# Substitutions in a minibinder against a DinB-like protein

The target is a DinB-like domain-containing protein from the Bacteroidota/Chlorobiota group.

Target sequence: MKAENIIRQYDFNLEYAKTLVKDLSDDQMTTIPANGLDNHPAWTIGHLVSGSADLATDLGAEFEMPDDWAELFMRKGPGDPRKPNPDKRKYPSKHLLITELENQHNKVKQLLIGLDKSAFNNPLPWRFGNFMPTLGDVVLFMCINHESMHLGQLAAWRRAMGLESALASMAHNKKPYT

Starting minibinder: MFSKEELEIMEKIKRELEVYLEENGFDISEILPYLKELAKKYFPDETEKMAFSKAYSVFRRQYVEF

Folding the sequences together gives this model.
Amino acid sequence: MKAENIIRQYDFNLEYAKTLVKDLSDDQMTTIPANGLDNHPAWTIGHLVSGSADLATDLGAEFEMPDDWAELFMRKGPGDPRKPNPDKRKYPSKHLLITELENQHNKVKQLLIGLDKSAFNNPLPWRFGNFMPTLGDVVLFMCINHESMHLGQLAAWRRAMGLESALASMAHNKKPYT
Amino acid sequence: MFSKEELEIMEKIKRELEVYLEENGFDISEILPYLKELAKKYFPDETEKMAFSKAYSVFRRQYVEF
Repeated sequence: MKAENIIRQYDFNLEYAKTLVKDLSDDQMTTIPANGLDNHPAWTIGHLVSGSADLATDLGAEFEMPDDWAELFMRKGPGDPRKPNPDKRKYPSKHLLITELENQHNKVKQLLIGLDKSAFNNPLPWRFGNFMPTLGDVVLFMCINHESMHLGQLAAWRRAMGLESALASMAHNKKPYT
Repeated sequence: MFSKEELEIMEKIKRELEVYLEENGFDISEILPYLKELAKKYFPDETEKMAFSKAYSVFRRQYVEF
């Protein structure tokens, strides 16, 4: 496994997340357009921030997030019945959400660059350990699959809002610095 | 990244969390202070922040929805 291949996918996911919300007003960031699309953009971006902060702890770093974000963006497993709140005053601004997502992505990337290759093969117990038993598996899942699943839900949310495809525009986006 | 010894300690934390959640349910505002207690108990020689981060890693990996 090569950290650089994971990082390229993780960089794509960050750019995609930013593209998905770039054209949204503050009111749209917390709009719930239909049943089954409860994960509005503000919650989705905050949840990805939480996922990256969580992954950093699995890599041995300190847990670092703004106060109250863990409770705001966490879901209990399995099957948390709580729904995101449509009141925009309950959520950080779009700017703060994206800034923190960038910060957490950068922190994870530095941890991965510094990680010895053999560490990816170390067992790390977790709820999907029967399928994916190693630290390397957790890193792949959290950087790629987890973010892509949530960003796909956000793409469906955009469709329900009548907005254009953000994925279609990704081919025109400039490669980010890193 | 965690040592063998740390993973063994984390398994003990997982067992205590299992019992706690069965008895008290899933309330984040109560779980986070409990994780601080477990962190002090099982990682007493580490900084409060690092000890909490290790206990939190156990909790997140086992019981939090992705």

Every structure and effect on binding described here is computed rather than measured, and is best read as a plausible estimate.

## Trial 1: F2W

The starting minibinder is the parent sequence until a variant outranks it. Its loop residue F2 rests against target D58, G60 and L124. How would binding shift with F2W?

It would likely weaken. W2 touches only target G60, and binder S57 loses its contacts with target T57 and D58. The larger ring probably fits this patch poorly.

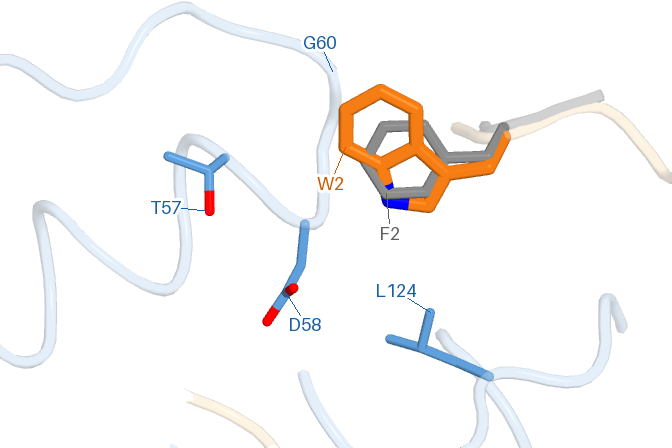
F2W near target T57, D58, G60 and L124, with the old side chain gray, the new one orange and target residues blue. Dashes in these pictures mark polar contacts in a single prediction; the text follows the consensus of the predictions, so the two can differ.

## Trial 2: K49Y

Binder K49, in helix 3, forms salt bridges with target E62 and E64. How should K49Y rank against the parent sequence?

Far below it in predicted binding. The variant cannot be placed reliably on the target, so its contacts are unknown. A bulky, uncharged ring may suit this acidic patch badly.

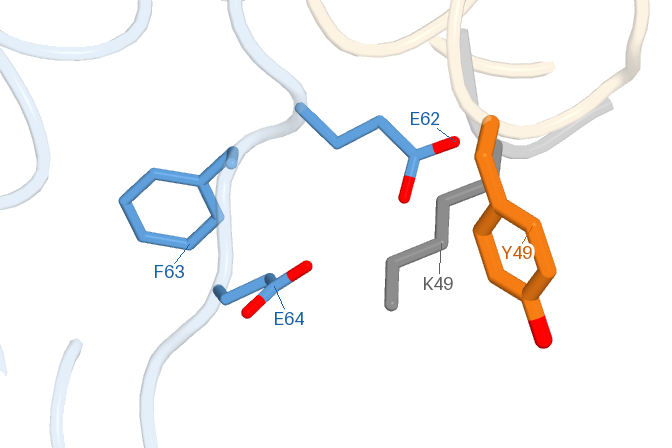
K49Y beside target E62, F63 and E64.

## Trial 3: F26D

Binder loop residue F26 lies against target K76. Is F26D expected to keep, gain or lose binding?

It is likely to lose binding. D26 still touches K76 and adds a backbone hydrogen bond to it, but binder F2 and S57 lose packing. A complementary charge apparently cannot replace the phenyl ring.

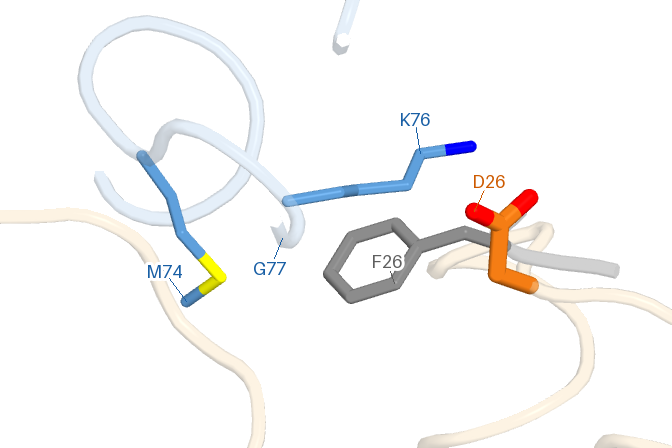
F26D with target M74, K76 and G77.

## Trial 4: S53E

In helix 3, binder S53 touches target E62 and hydrogen-bonds to the backbone of target F63. What would S53E do to binding?

It would probably weaken it greatly. E53 finds no stable contact, and binder I28 leaves target E71 and M74. The longer, acidic side chain may be repelled by target E62.

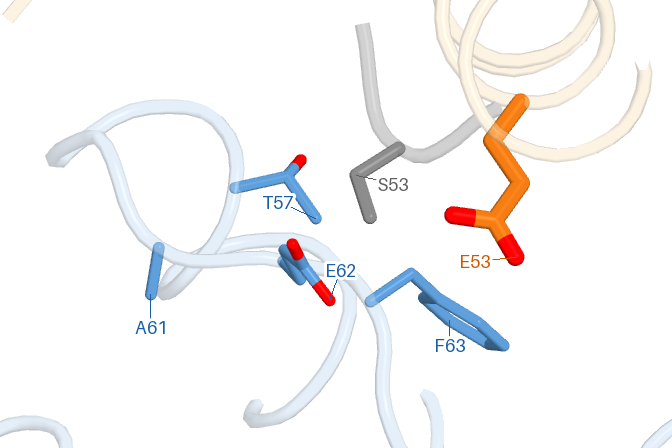
S53E with target T57, A61, E62 and F63.

## Trial 5: M50R

Binder M50, also in helix 3, leans on target E62. Where should M50R rank?

Below the parent sequence, by prediction. R50 forms a salt bridge with E62, but packing is lost between binder Y56 and target D54, and between binder S57 and target T57. The new charge pair seems not to repay those losses.

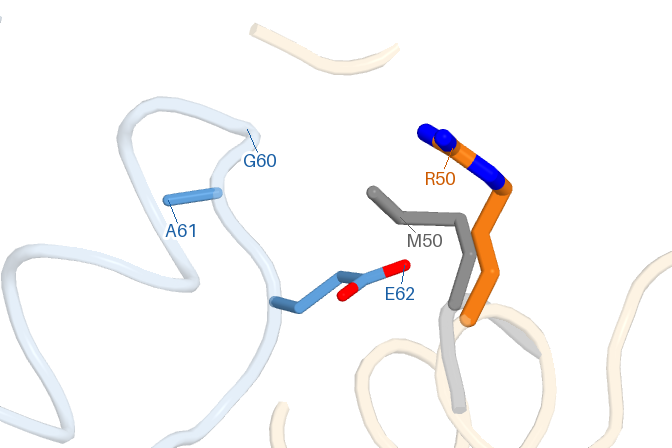
M50R near target G60, A61 and E62.

## Trial 6: Q62K

Late in helix 3, binder Q62 hydrogen-bonds to the backbone of target P125 and touches target W126. Should Q62K keep, gain or lose binding?

A loss is likely. K62 gives up both contacts and only grazes target R127, whose positive charge may make lysine an unwelcome neighbor.

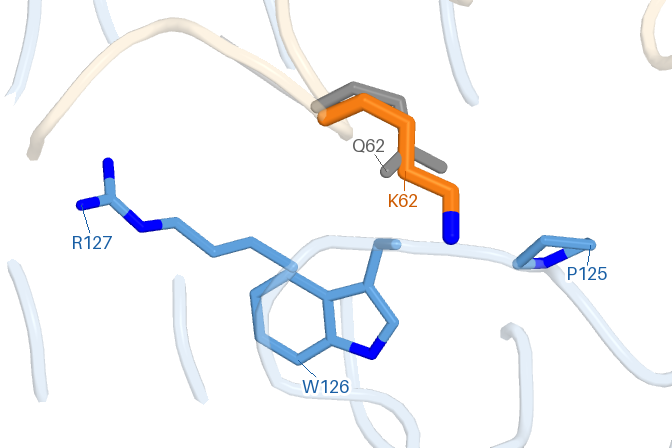
Q62K beside target P125, W126 and R127.

## Trial 7: F52N

Binder F52, in helix 3, only brushes target F63. How would binding respond to F52N?

It would likely weaken sharply. N52 makes no lasting target contact, and binder Y56 loses its hydrogen bond to target D54. The slight original contact hardly explains so large a drop; the ring may instead support the binder's own fold.

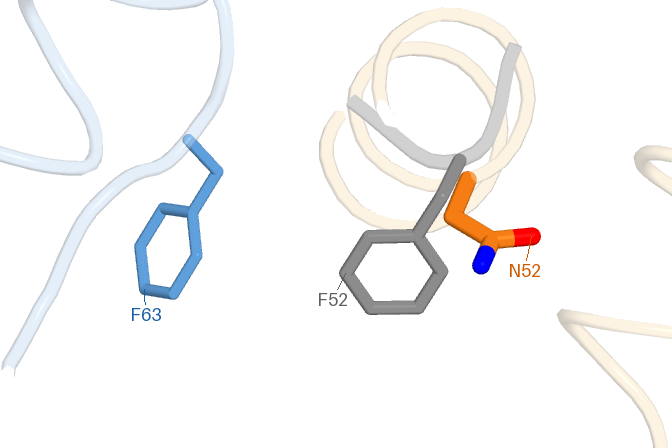
F52N next to target F63.

## Trial 8: E65P

In the binder's terminal loop, E65 lies on target R75, shares a backbone hydrogen bond with it and forms a salt bridge with target R127. How should E65P rank?

Far below the parent sequence in modelled binding. P65 touches target R75, G77 and P78, but both polar links disappear. Proline has no backbone NH to donate, which plausibly undoes the pairing of the chains.

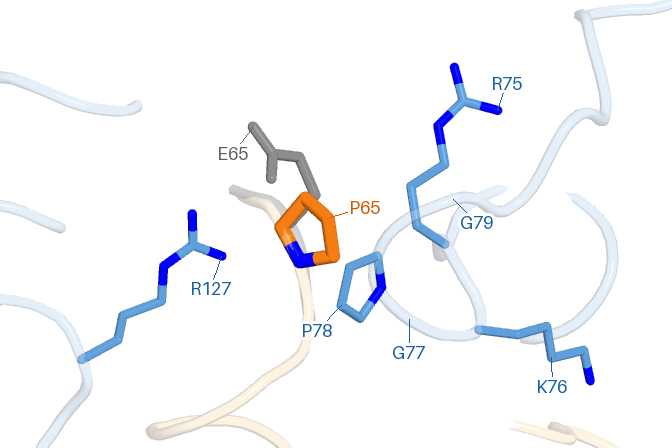
E65P with target R75 through G79 and R127.

## Trial 9: Y56H

Binder Y56, in helix 3, hydrogen-bonds to target D54 and sits against target D54, F63 and M74. Is Y56H expected to keep, gain or lose binding?

It is likely to gain binding, and it joins the parent sequence. H56 retains the hydrogen bond and the packing on F63 and M74, while binder F26 reaches target R75 and binder I28 reaches target A70. The smaller ring may let these neighbors settle closer.

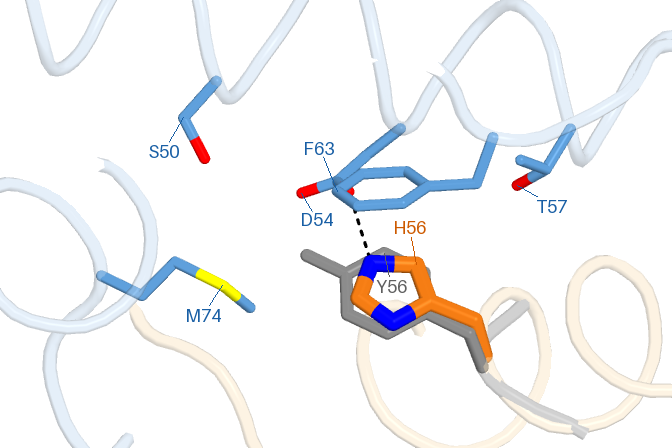
Y56H among target D54, T57, F63 and M74.

## Trial 10: V64Q

Binder loop residue V64 touches target M74, and its backbone hydrogen-bonds to target R127. How would binding shift with V64Q?

It would probably fall steeply. Q64 keeps both contacts, so they do not explain the result. Binder F26 and I28 change partners, hinting that a longer, polar side chain disturbs the fit nearby.

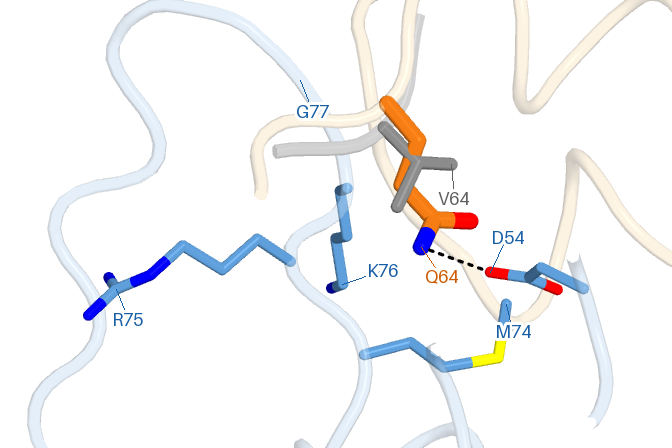
V64Q with target D54 and M74 through G77.

## Trial 11: K49H

In the current parent sequence, binder K49 rests on target E62 without a salt bridge. Where should K49H rank?

About level in predicted binding, so K49 stays. H49 touches target E62 and hydrogen-bonds to it and to the backbone of target F63. Lysine thus seems dispensable, and tyrosine may have suffered more from its size than its neutrality.

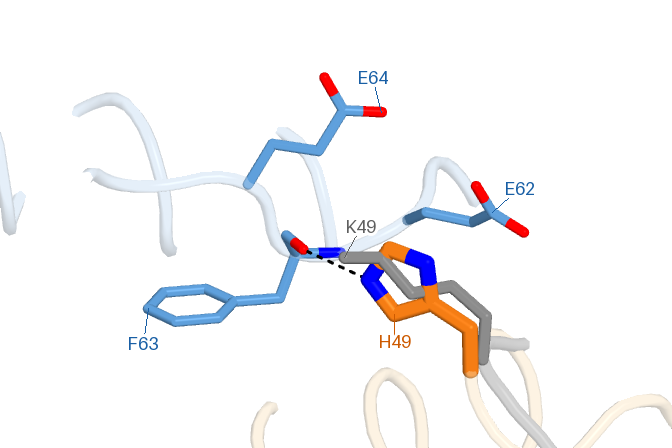
K49H beside target E62, F63 and E64.

## Trial 12: L7V

Binder L7, in helix 1, skims target P123, L124 and P125. Should L7V keep, gain or lose binding?

It is likely to lose binding. V7 has no persistent target contact, and binder Q62 loses its hydrogen bond to target P125. Leucine's extra reach may brace this edge of the interface.

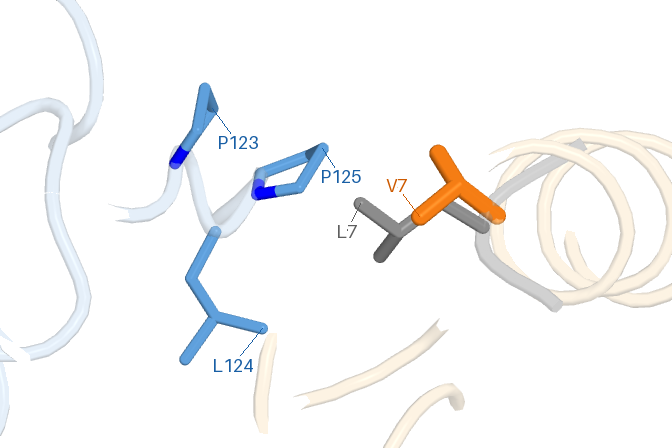
L7V near target P123, L124 and P125.

## Trial 13: Q62F

Binder Q62 still bonds to the backbone of target P125 and touches target W126. What would Q62F do to binding?

It would probably strengthen it, and the substitution is carried forward. F62 gives up the hydrogen bond but lies against both P125 and W126. Their rings seem to favor a nonpolar partner, consistent with lysine's poor showing.

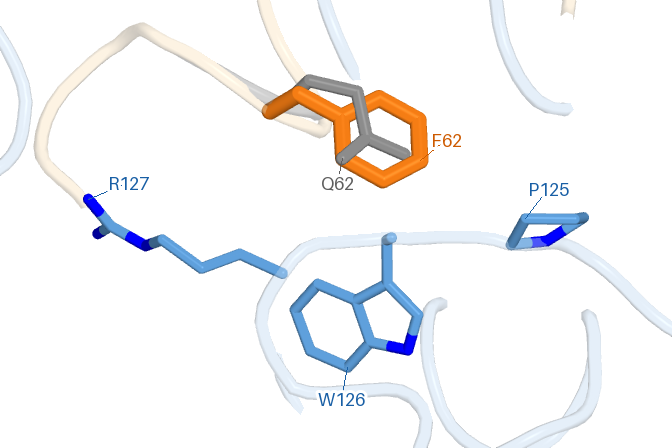
Q62F beside target P125, W126 and R127.

## Trial 14: F26Y

Binder F26 now contacts target R75 and K76. How should F26Y rank against the parent sequence?

Below it, as computed. Y26 trades target R75 for G77 and adds a backbone hydrogen bond to K76, while binder S57 loses its packing on target T57. As aspartate also fares worse, this position may prefer a wholly nonpolar side chain.

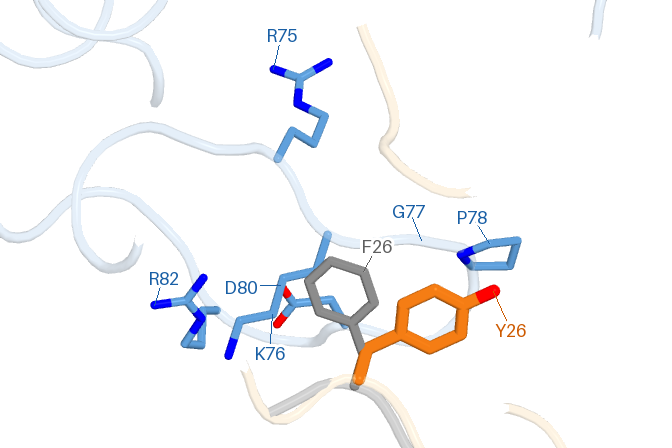
F26Y with target R75 through P78, D80 and R82.

## Trial 15: R60G

Binder R60, in helix 3, now lies on target D54 and forms a salt bridge with target D58. Is R60G expected to keep, gain or lose binding?

A gain is likely, and R60G enters the parent sequence. The glycine scarcely reaches D54, but binder H56 regains a contact with target M74 that it lost with Q62F. The contacts explain little here; relief of crowding may outweigh the lost salt bridge and glycine's usual cost in a helix.

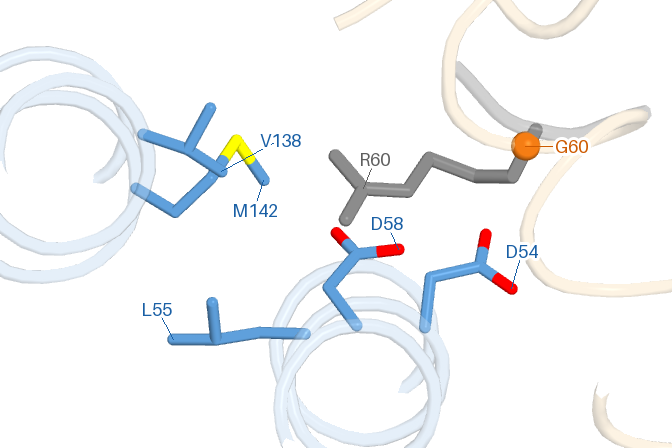
R60G near target D54, L55, D58, V138 and M142.

## Trial 16: E65H

Binder E65 touches target R75 and G77, keeping its backbone bond to R75 and its salt bridge with target R127. How would binding shift with E65H?

It would probably change little, so E65 stays. H65 loses the salt bridge but preserves the backbone bond and packing with R75. Set beside E65P, this suggests that the backbone matters more than the charge.

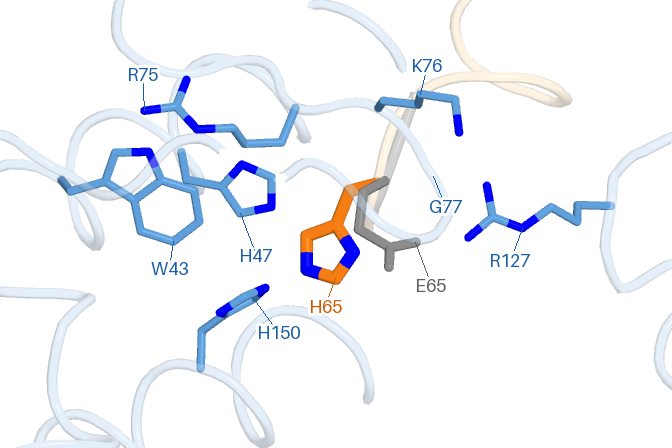
E65H with target R75, K76, G77, R127 and H150.

## Trial 17: S53L

Binder S53 now touches target E62 and F63 and still bonds to the latter's backbone. Where should S53L rank?

Below the parent sequence in expected binding. L53 meets target G60, A61 and E62 but lacks the hydrogen bond, and binder M50 and H56 lose packing. Like glutamate, leucine is probably too large for serine's close approach.

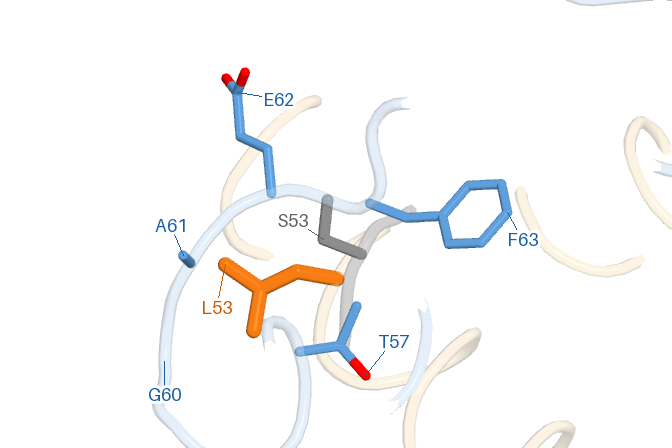
S53L with target T57 and G60 through F63.

## What the predictions favor

The best design carries Y56H+R60G+Q62F. It ranks far above the start in predicted binding, and its interface is modelled with confidence.

Its sequence: MFSKEELEIMEKIKRELEVYLEENGFDISEILPYLKELAKKYFPDETEKMAFSKAHSVFGRFYVEF

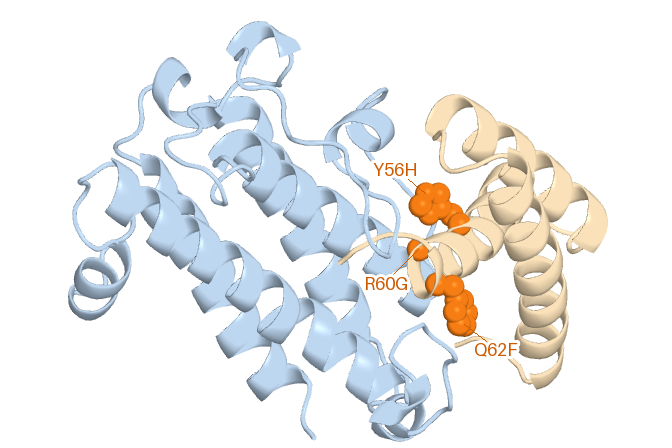
The whole final complex, with the target pale blue, the binder pale orange and side chains that differ from the start as orange spheres.

Binder helix 3 carries much of the modelled interface. The predictions favor compact hydrogen-bonding residues along it: S53 against the backbone of target F63, and H56 against target D54. They prefer glycine to arginine at binder position 60, and phenylalanine at 62 against target P125 and W126. Binder S57 and R61 engage target D58, and binder F66 lies among target W126, F128, F141 and M142, though no trial tests these three.

In the binder's loops, the predictions favor phenylalanine at 2 and 26, valine at 64 against target M74, and a backbone at 65 that can pair with target R75. Histidine is tolerated at binder positions 49 and 65. The predictions disfavor larger rings at 2, tyrosine at 49, bulk at 53, polar groups at 26 and 64, proline at 65, and trimming binder L7 or F52 merely because they make little contact. Complementary charge alone is a poor guide, since both F26D and M50R lower predicted binding.